# Designing a minibinder against ribosomal RNA large subunit methyltransferase H

Target sequence: MALKLKILTVGTPDRWAKSAVEHWRRRIEVFAEIELDFLRIHRKHKPSDVILKRMGDYPVALTITGEQLTSRDWAKFLERAKFENFSPVFIIGGADGLPRDVIEKCRRKISLAPITLQHEVALIVLMEQIFRGLSINAGTPYHRHSDDIGGK

Starting binder sequence: GDDEDSEDFDDDDDDEEEEEAREEFDRFVNALLQLRAVQKSYGGDDFSSDFLDFLFAYYAEYLKKKGLDDLADEAEDFFEELAA

Folding the sequences together gives this model.
């Protein structure tokens, strides 16, 4: 019954991003299993062909046209994944975004911001939002405003 | 371990390593600016400014562990200007 997550991203993060990614990976792993798959797509191949083979049964597209979630929405989604025993695969596209045929096969579309983000930024924001949602579900003190006992 | 790699002490690799670190630093600056824009799009409450401070502190420590103290000083100066 452990929650299993996967992030599928096109590209390899810079060293500064690797350190930040490891920081959040260790924190997420207190609550969930998480796999990071950094795709290297050769110019000869269509990105959709590579992504479709790896996107699993519950693919989630990260795109600016998706729904932007609050921290509690993230918490609800992650709790539902655990309760209903599905394993989200979050997909971050490359410089050209996600192919349309990949997006059309996704079970959900989520927006991390109303602007296009470079892939390392998208990855870091995604991992922070996942950890924040997991912290809410576990009742631990990371999400300052939704867990606030003494204020709002 | 806190150390990622200690092989940066080769002489020829030092010059190449520093140039790669300079290019990486420039990309980090751009990424940090994007992260601040993301913070503003959330209204600040769901994406804490403390996250940016933490990310910067982590990167500055990474640079110092690699022996790139001059670049770490530039990063600190940039972050202080950005925070002002």
């Amino acid at each position: 019954m452990a929650l299993k997550l996967k992030i599928l991203t096109v590209g390899t993060p810079d060293r500064w991003a690797k350190s930040a990614v490891e920081h959040w990976r260790r924190r997420i792993e207190v609550f969930a299993e998480i796999e990071l798959d950094f795709l290297r797509i050769h110019r000869k191949h269509k990105p959709s062909d590579v992504i479709l083979k790896r996107m699993g049964d519950y693919p989630v597209a990260l795109t600016i046209t998706g729904e932007q979630l609050t921290s509690r929405d993230w918490a609800k989604f992650l709790e539902r994944a655990k309760f209903e025993n599905f394993s989200p695969v979050f997909i971050i596209g490359g410089a050209d975004g996600l192919p349309r045929d990949v997006i059309e096969k996704c079970r959900r579309k989520i927006s991390l911001a109303p602007i296009t983000l470079q892939h390392e930024v998208a990855l870091i924001v995604l991992m922070e939002q996942i950890f924040r949602g997991l912290s809410i579900n576990a009742g631990t003190p990371y999400h300052r405003h939704s867990d606030d006992i003494g204020g709002k | 371990g806190d150390d990622e790699d200690s092989e940066d002490f080769d002489d020829d690799d030092d010059d190449e390593e520093e140039e790669e670190a300079r290019e990486e630093f420039d990309r980090f600056v751009n990424a940090l600016l994007q992260l601040r824009a993301v913070q503003k799009s959330y209204g600040g409450d769901d994406f804490s400014s403390d996250f940016l401070d933490f990310l910067f502190a982590y990167y500055a420590e990474y640079l110092k562990k690699k022996g790139l103290d001059d670049l770490a000083d530039e990063a600190e100066d940039f972050f202080e200007e950005l925070a002002a």

All structures and outcomes here are computed predictions, not experimental measurements.

## Ala31→Ser and Leu55→Val

Is binding preserved when the binder carries Ala31→Ser and Leu55→Val?

Result: No, predicted binding is reduced, so the starting design stays. Ala31 in the binder's first helix and Leu55 in its second both rest against target Trp16, and Leu55 also meets target Ala20. The variant cannot be placed reliably. Added polarity or a shorter side chain may weaken this hydrophobic cluster.

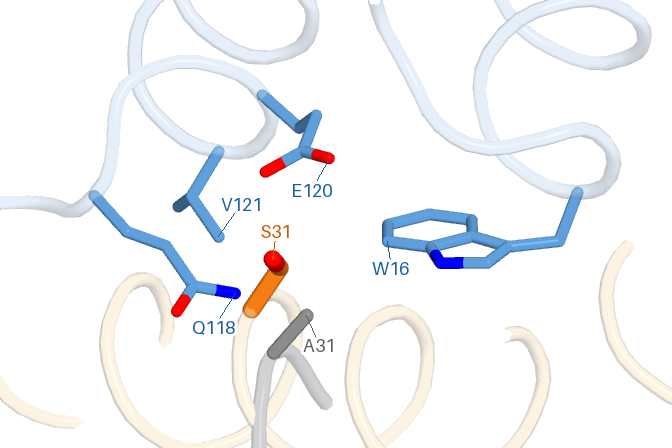
Ala31→Ser on the earlier pose near target Trp16 and Val121, with the old side chain gray, the new orange and target residues blue. These views use one predicted model apiece and draw its polar contacts as dashes; a bond that most other predictions lack is treated as absent in the text.

## Asp50→Glu

Is the effect of Asp50→Glu on predicted affinity positive, negative, or null?

Result: Essentially null, and the substitution is not kept. Asp50, in the binder's second helix, grazes target Arg144. The longer glutamate forms a salt bridge with target Arg27, but binder Asp46 loses hydrogen bonds to target Ser71 and Gln129, possibly cancelling the gain.

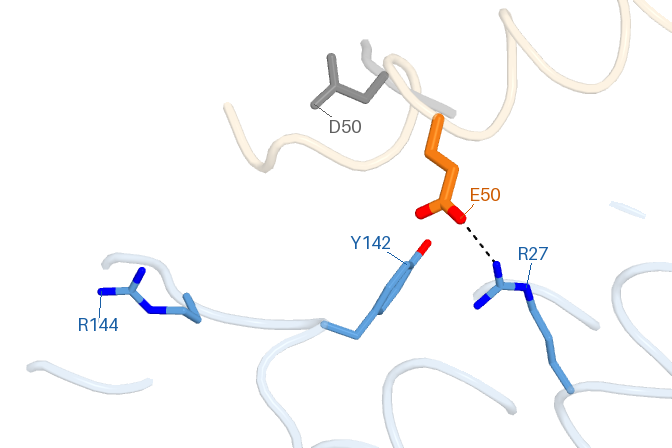
Asp50→Glu beside target Arg27, Tyr142 and Arg144.

## Tyr59→Ile and Tyr62→His

Where does the design with Tyr59→Ile and Tyr62→His land relative to the best design so far?

Result: Below it in predicted binding. These second-helix tyrosines lie against target Trp16 and Arg15, respectively. No dependable binding position emerges without them, suggesting that at least one broad ring matters.

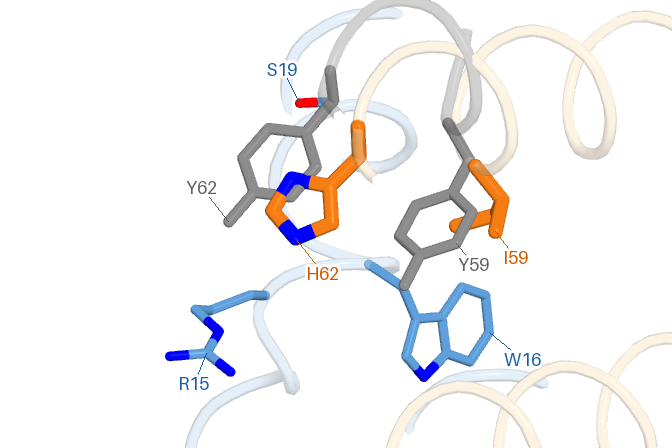
Tyr59→Ile and Tyr62→His near target Arg15, Trp16 and Ser19.

## Gln34→Leu and Asp46→Ser

Do Gln34→Leu and Asp46→Ser undermine what the best design so far does well?

Result: Yes, they are predicted to undermine it. First-helix Gln34 touches target Leu117 and Val121 and hydrogen-bonds to the target's Gln118 backbone. Binder loop residue Asp46 bonds to target Ser71 and, through its backbone, to target Gln129 and Arg132. The variant's placement is uncertain. Losing either the amide or the carboxylate could be responsible.

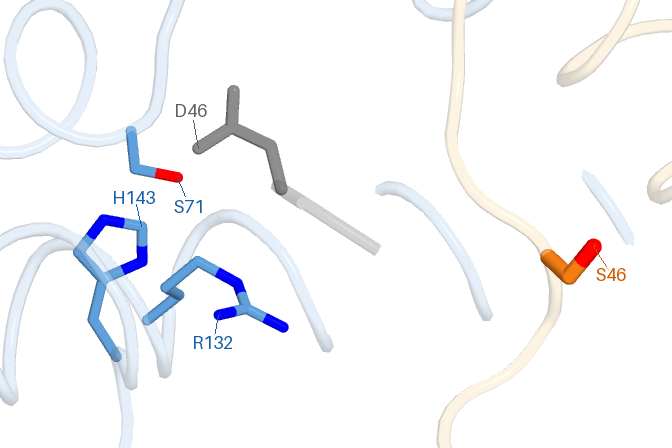
Asp46→Ser on the earlier pose, near target Ser71 and Arg132.

## Glu20→Asp

Is Glu20→Asp expected to improve, impair, or maintain binding?

Result: It likely maintains binding, and is not adopted. First-helix Glu20 only brushes target Arg15, and the shorter aspartate makes no lasting contact, so there seems little to lose.

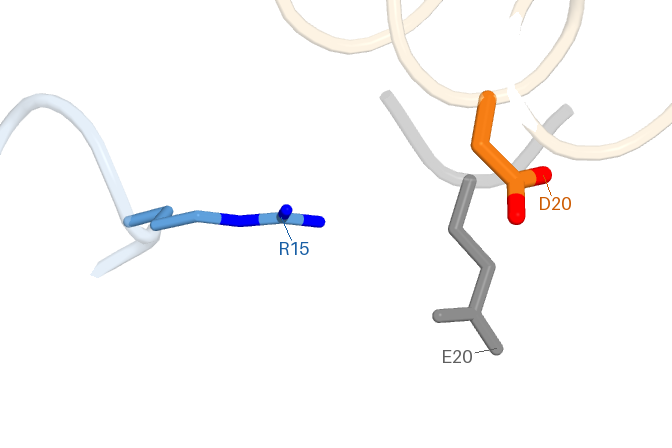
Glu20→Asp near target Arg15.

## Leu35→Arg and Asp46→Trp

Is binding preserved with Leu35→Arg and Asp46→Trp?

Result: No, modelled binding is reduced. First-helix Leu35 originally meets target Val121, a nonpolar partner ill suited to a charge, while tryptophan replaces the loop's hydrogen-bonding carboxylate with a bulky ring. Either could explain why no clear binding arrangement appears.

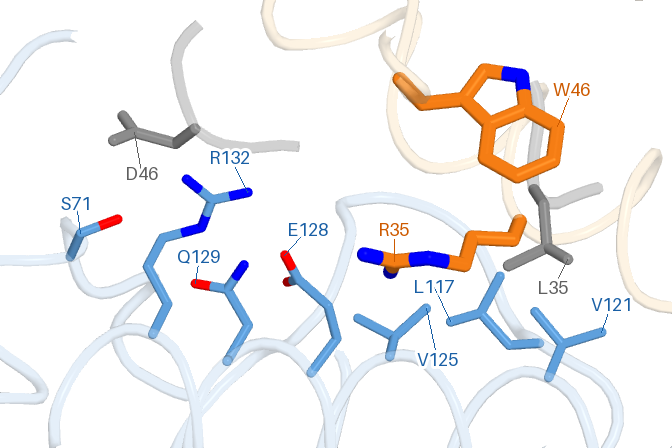
Leu35→Arg and Asp46→Trp on the earlier pose, near target Ser71, Val121 and Gln129.

## Ala31→Met

Is the effect of Ala31→Met on computed affinity positive, negative, or null?

Result: Negative. Alanine's methyl group fits against target Trp16, whereas the methionine variant has no trustworthy placement. The site may have room only for a small nonpolar group, consistent with the earlier design containing serine.

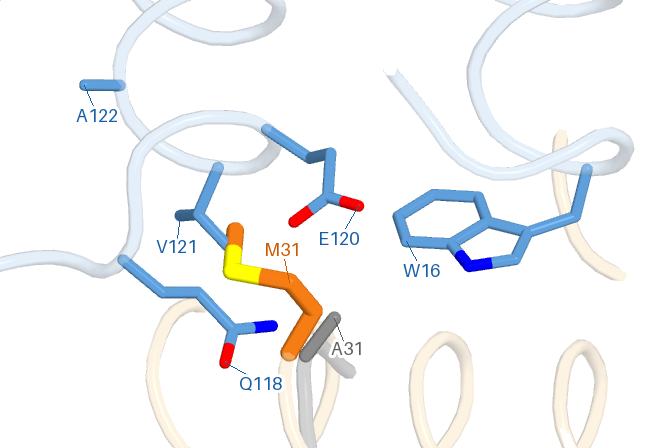
Ala31→Met on the earlier pose, near target Trp16, Gln118 and Val121.

## Glu24→Ser and Arg27→Ser

Where do Glu24→Ser and Arg27→Ser leave the binder relative to the best design so far?

Result: Below it, by prediction. In the first helix, Glu24 touches target Asp14 and Trp16 and hydrogen-bonds to the target's Arg15 backbone, while binder Arg27 forms a salt bridge with target Asp14. Short, neutral serines probably cannot replace these interactions, though the variant's geometry is unresolved.

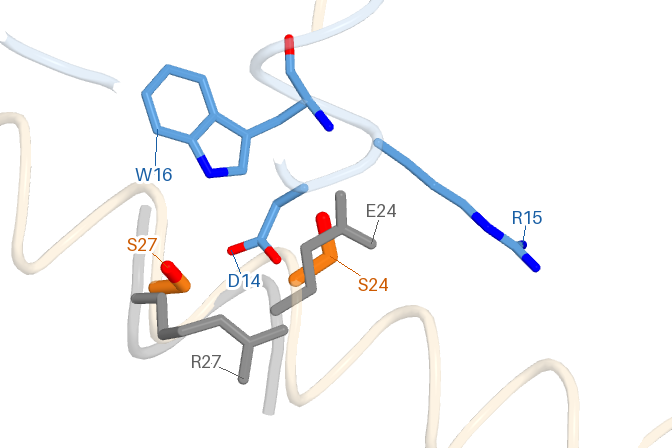
Glu24→Ser and Arg27→Ser on the earlier pose, near target Asp14, Arg15 and Trp16.

## Glu24→Phe

Does Glu24→Phe undermine the best design so far?

Result: Yes, expected binding falls. Phenylalanine's side chain cannot supply glutamate's hydrogen bond to target Arg15, and no convincing complex emerges. This charged patch may prefer a polar partner, even with target Trp16 nearby.

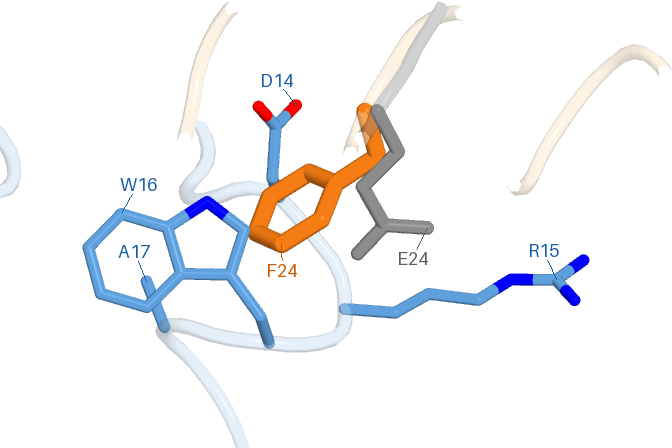
Glu24→Phe on the earlier pose, near target Asp14, Arg15 and Trp16.

## Phe51→Ala and Phe54→Ile

Are Phe51→Ala and Phe54→Ile expected to improve, impair, or maintain binding?

Result: They are predicted to improve it greatly, and both are carried forward. In the second helix, Phe51 presses against target Trp24, Ile124 and Glu128, while alanine merely skims the first two. Binder Phe54 meets only target His23, but isoleucine also reaches target Ala20 and Trp24. Binder Tyr58 gains contact with target His23. Less bulk may let the helix seat better, although neither substitution can be credited alone.

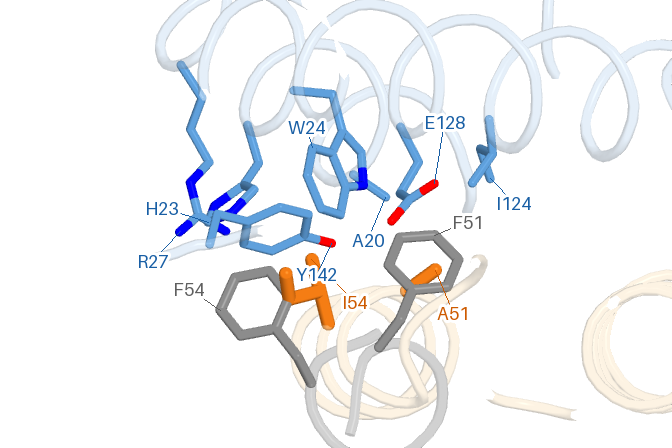
Phe51→Ala and Phe54→Ile near target Ala20, His23, Trp24 and Ile124.

## Asp46→Met

Is binding preserved in the Asp46→Met variant?

Result: No, predicted binding falls far below that of the new best design. Methionine keeps the loop's backbone hydrogen bonds and leans on target Val125 and Gln129, but loses the bond to target Ser71. The added packing apparently cannot replace that polar link.

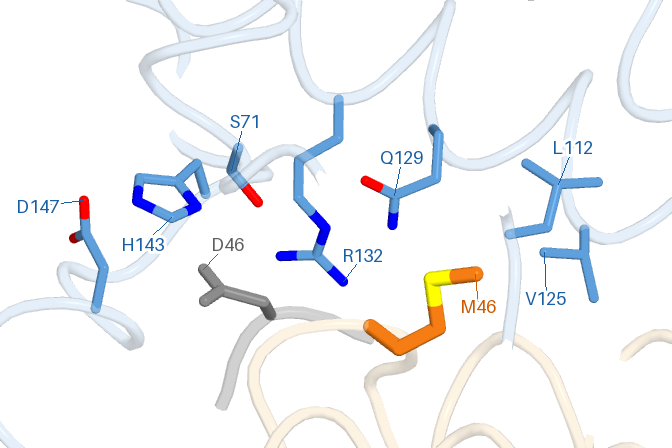
Asp46→Met near target Ser71, Val125, Gln129 and Arg132.

## Tyr58→Asn

Is the effect of Tyr58→Asn on predicted affinity positive, negative, or null?

Result: Strongly negative. This second-helix tyrosine spans Ser19, Ala20 and His23 on a target helix. The smaller asparagine retains only the serine contact, suggesting that the ring's broad coverage matters.

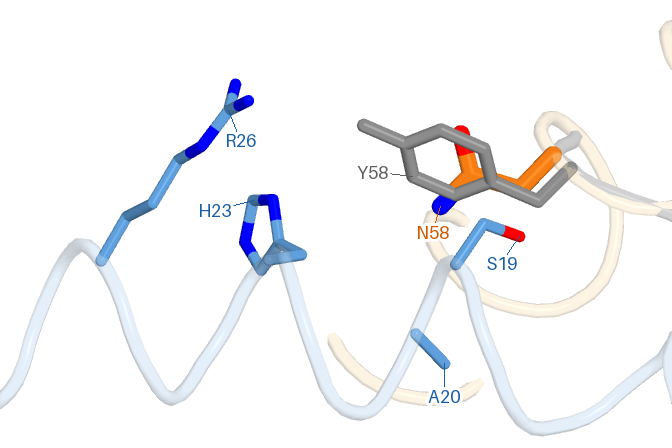
Tyr58→Asn beside target Ser19, Ala20 and His23.

## Ile54→Asn and Tyr59→Met

Where does the design with Ile54→Asn and Tyr59→Met land relative to the best design so far?

Result: Far below it in modelled binding. Asparagine introduces polarity where isoleucine meets target Ala20, His23 and Trp24, and methionine removes the ring beside target Trp16. Either may disrupt packing, but the new contacts cannot be assigned reliably.

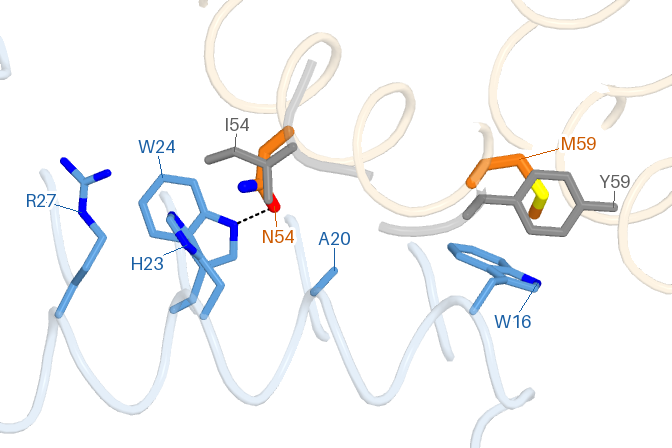
Ile54→Asn and Tyr59→Met near target Trp16, Ala20, His23 and Trp24.

## Glu24→Leu and Tyr42→Trp

Do Glu24→Leu and Tyr42→Trp undermine the best design so far?

Result: Yes, predicted binding drops sharply. Leucine touches target Asp14 and Trp16 but forfeits the salt bridge that binder Glu24 now makes with target Arg15. In the binder's loop, tryptophan keeps the hydrogen bond to the backbone of target Leu112, yet trades packing against that residue for target Leu69. Binder Leu55 gains contact with target Ala17. Either loss could outweigh the gains.

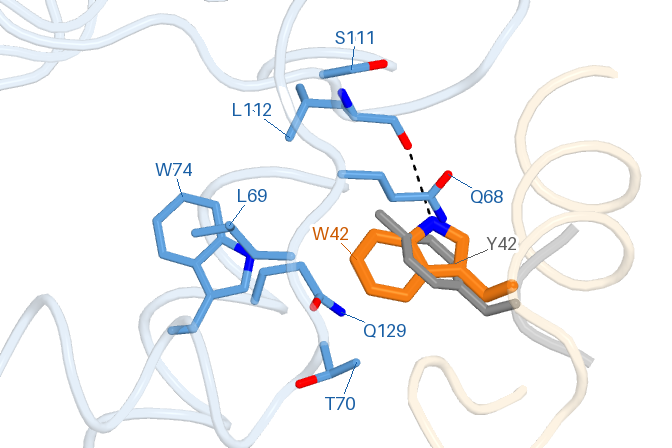
Tyr42→Trp near target Gln68, Leu69, Leu112 and Gln129.

## Glu20→Tyr and Ile54→Leu

Are Glu20→Tyr and Ile54→Leu expected to improve, impair, or maintain binding?

Result: They likely impair it. Neither residue at binder position 20 holds a steady contact. Leucine at 54 still meets target His23 and Trp24 but misses target Ala20. Isoleucine's branching may fit better, though this pair does not isolate it.

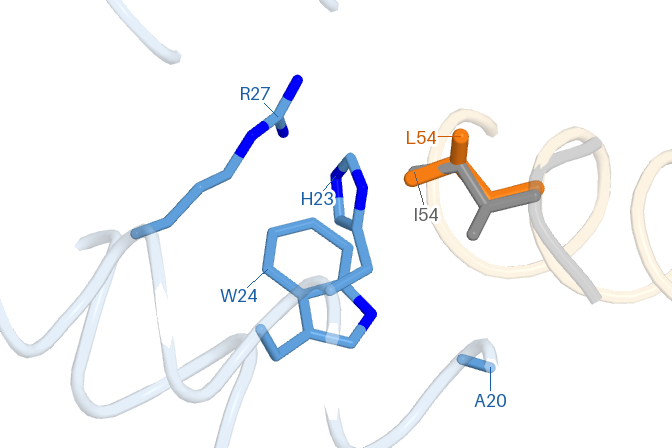
Ile54→Leu beside target Ala20, His23 and Trp24.

## Asp46→Lys

Is binding preserved in the Asp46→Lys variant?

Result: No, computed binding is greatly reduced. The hydrogen bonds to target Ser71, Gln129 and Arg132 vanish, leaving a glancing contact with that arginine. A positive charge near it plausibly displaces the binder's loop.

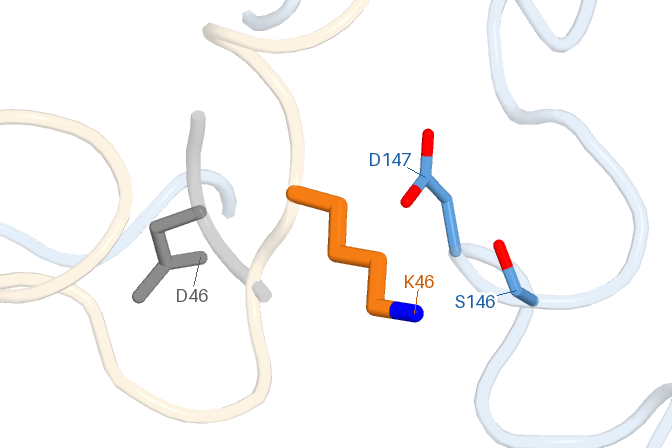
Asp46→Lys near target Ser146 and Asp147, with the old binder overlaid on the new pose.

## Leu35→Arg and Leu55→Ile

Is the effect of Leu35→Arg with Leu55→Ile on predicted affinity positive, negative, or null?

Result: Strongly negative. Binder Leu35 covers target Val121, and binder Leu55 now meets target Trp16 and Ile124. The variant finds no well-defined position. Burying arginine is a plausible cost, but both designs containing it carry another substitution, so the cause remains open.

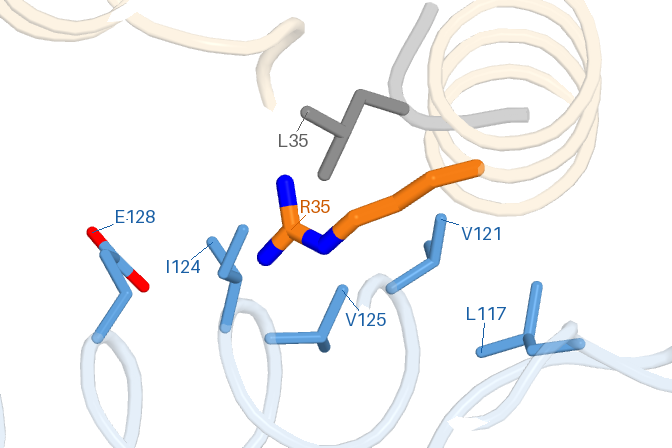
Leu35→Arg on the earlier pose, near target Leu117, Val121 and Val125.

## Arg27→Lys

Where does the Arg27→Lys variant land relative to the best design so far?

Result: Above it in predicted binding, and the substitution is carried forward. Like arginine, this first-helix lysine pairs with target Asp14 and lies against target Trp16, so local contacts do not explain the gain. A new hydrogen bond elsewhere, from binder Ser41 to target Gln68, may contribute.

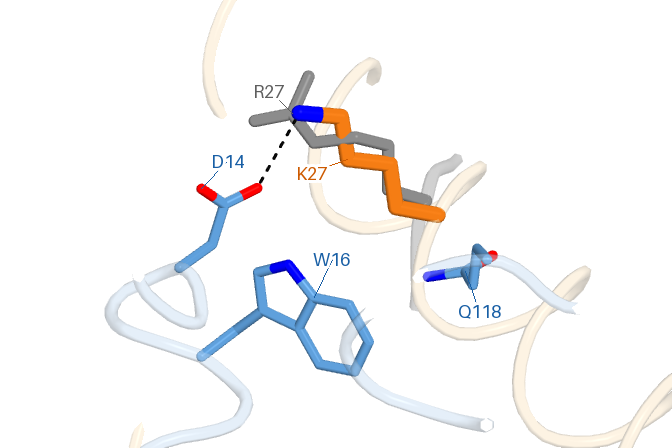
Arg27→Lys near target Asp14, Trp16 and Gln118.

## Ser41→Thr and Phe47→Trp

Do Ser41→Thr and Phe47→Trp undermine the best design so far?

Result: Yes, expected binding weakens, and neither is kept. In the first helix, threonine still touches target Pro114 but loses the hydrogen bond to target Gln68. In the loop, tryptophan leaves target Val125 and Glu128 for target Gln129 and Arg132. Binder Phe28 and Tyr42 lose packing contacts, although Tyr42 gains a hydrogen bond and binder Asp50 reaches target Trp24 and Arg27. The wider interface appears to shift unfavorably.

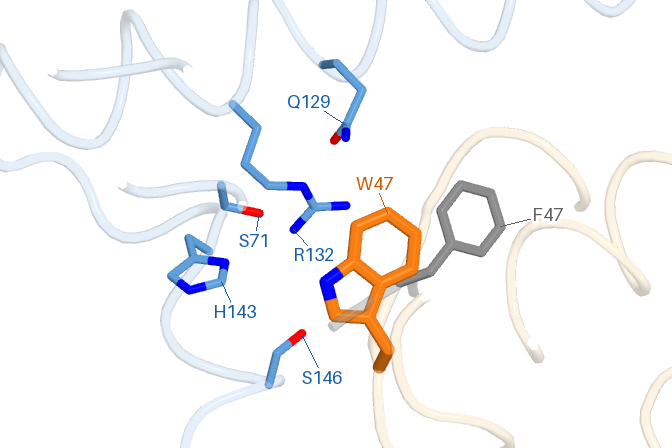
Phe47→Trp near target Gln129 and Arg132, with the old binder overlaid on the new pose.

## Which design comes out best?

The best overall carries Arg27→Lys, Phe51→Ala and Phe54→Ile. It is predicted to bind far better than the start, with a confidently modelled interface.

Final sequence: GDDEDSEDFDDDDDDEEEEEAREEFDKFVNALLQLRAVQKSYGGDDFSSDALDILFAYYAEYLKKKGLDDLADEAEDFFEELAA

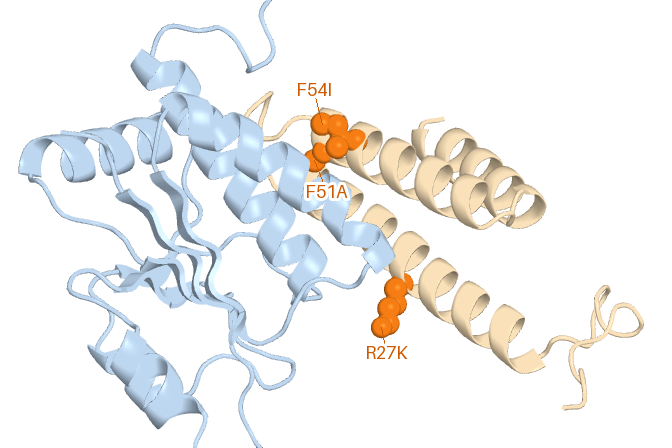
The final complex, with the target pale blue, the binder pale orange and the substituted side chains as orange spheres.

## What does this target want from a binder?

The predictions favor surrounding target Trp16 with a small Ala31 and the larger Phe28, Leu55, Tyr59 and Tyr62 from the binder, edged by acidic Glu24 and basic Lys27. Binder Leu35 and Val38 supply nonpolar cover for target Leu117, Val121 and Val125, while the amide of binder Gln34 bonds to the target backbone.

Along the target helix bearing His23 and Trp24, they favor a binder combining small Ala51, branched Ile54 and aromatic Tyr58. In and beside the binder's loop, they favor Asp46 bonding to target Ser71, Ser41 bonding to target Gln68, and the rings of Tyr42 and Phe47.

Single substitutions in the binder argue against methionine at 31, phenylalanine at 24, asparagine at 58, and methionine or lysine at 46. Less certainly, paired substitutions argue against charge at 35, polarity at 54, and tryptophan at 42 or 47.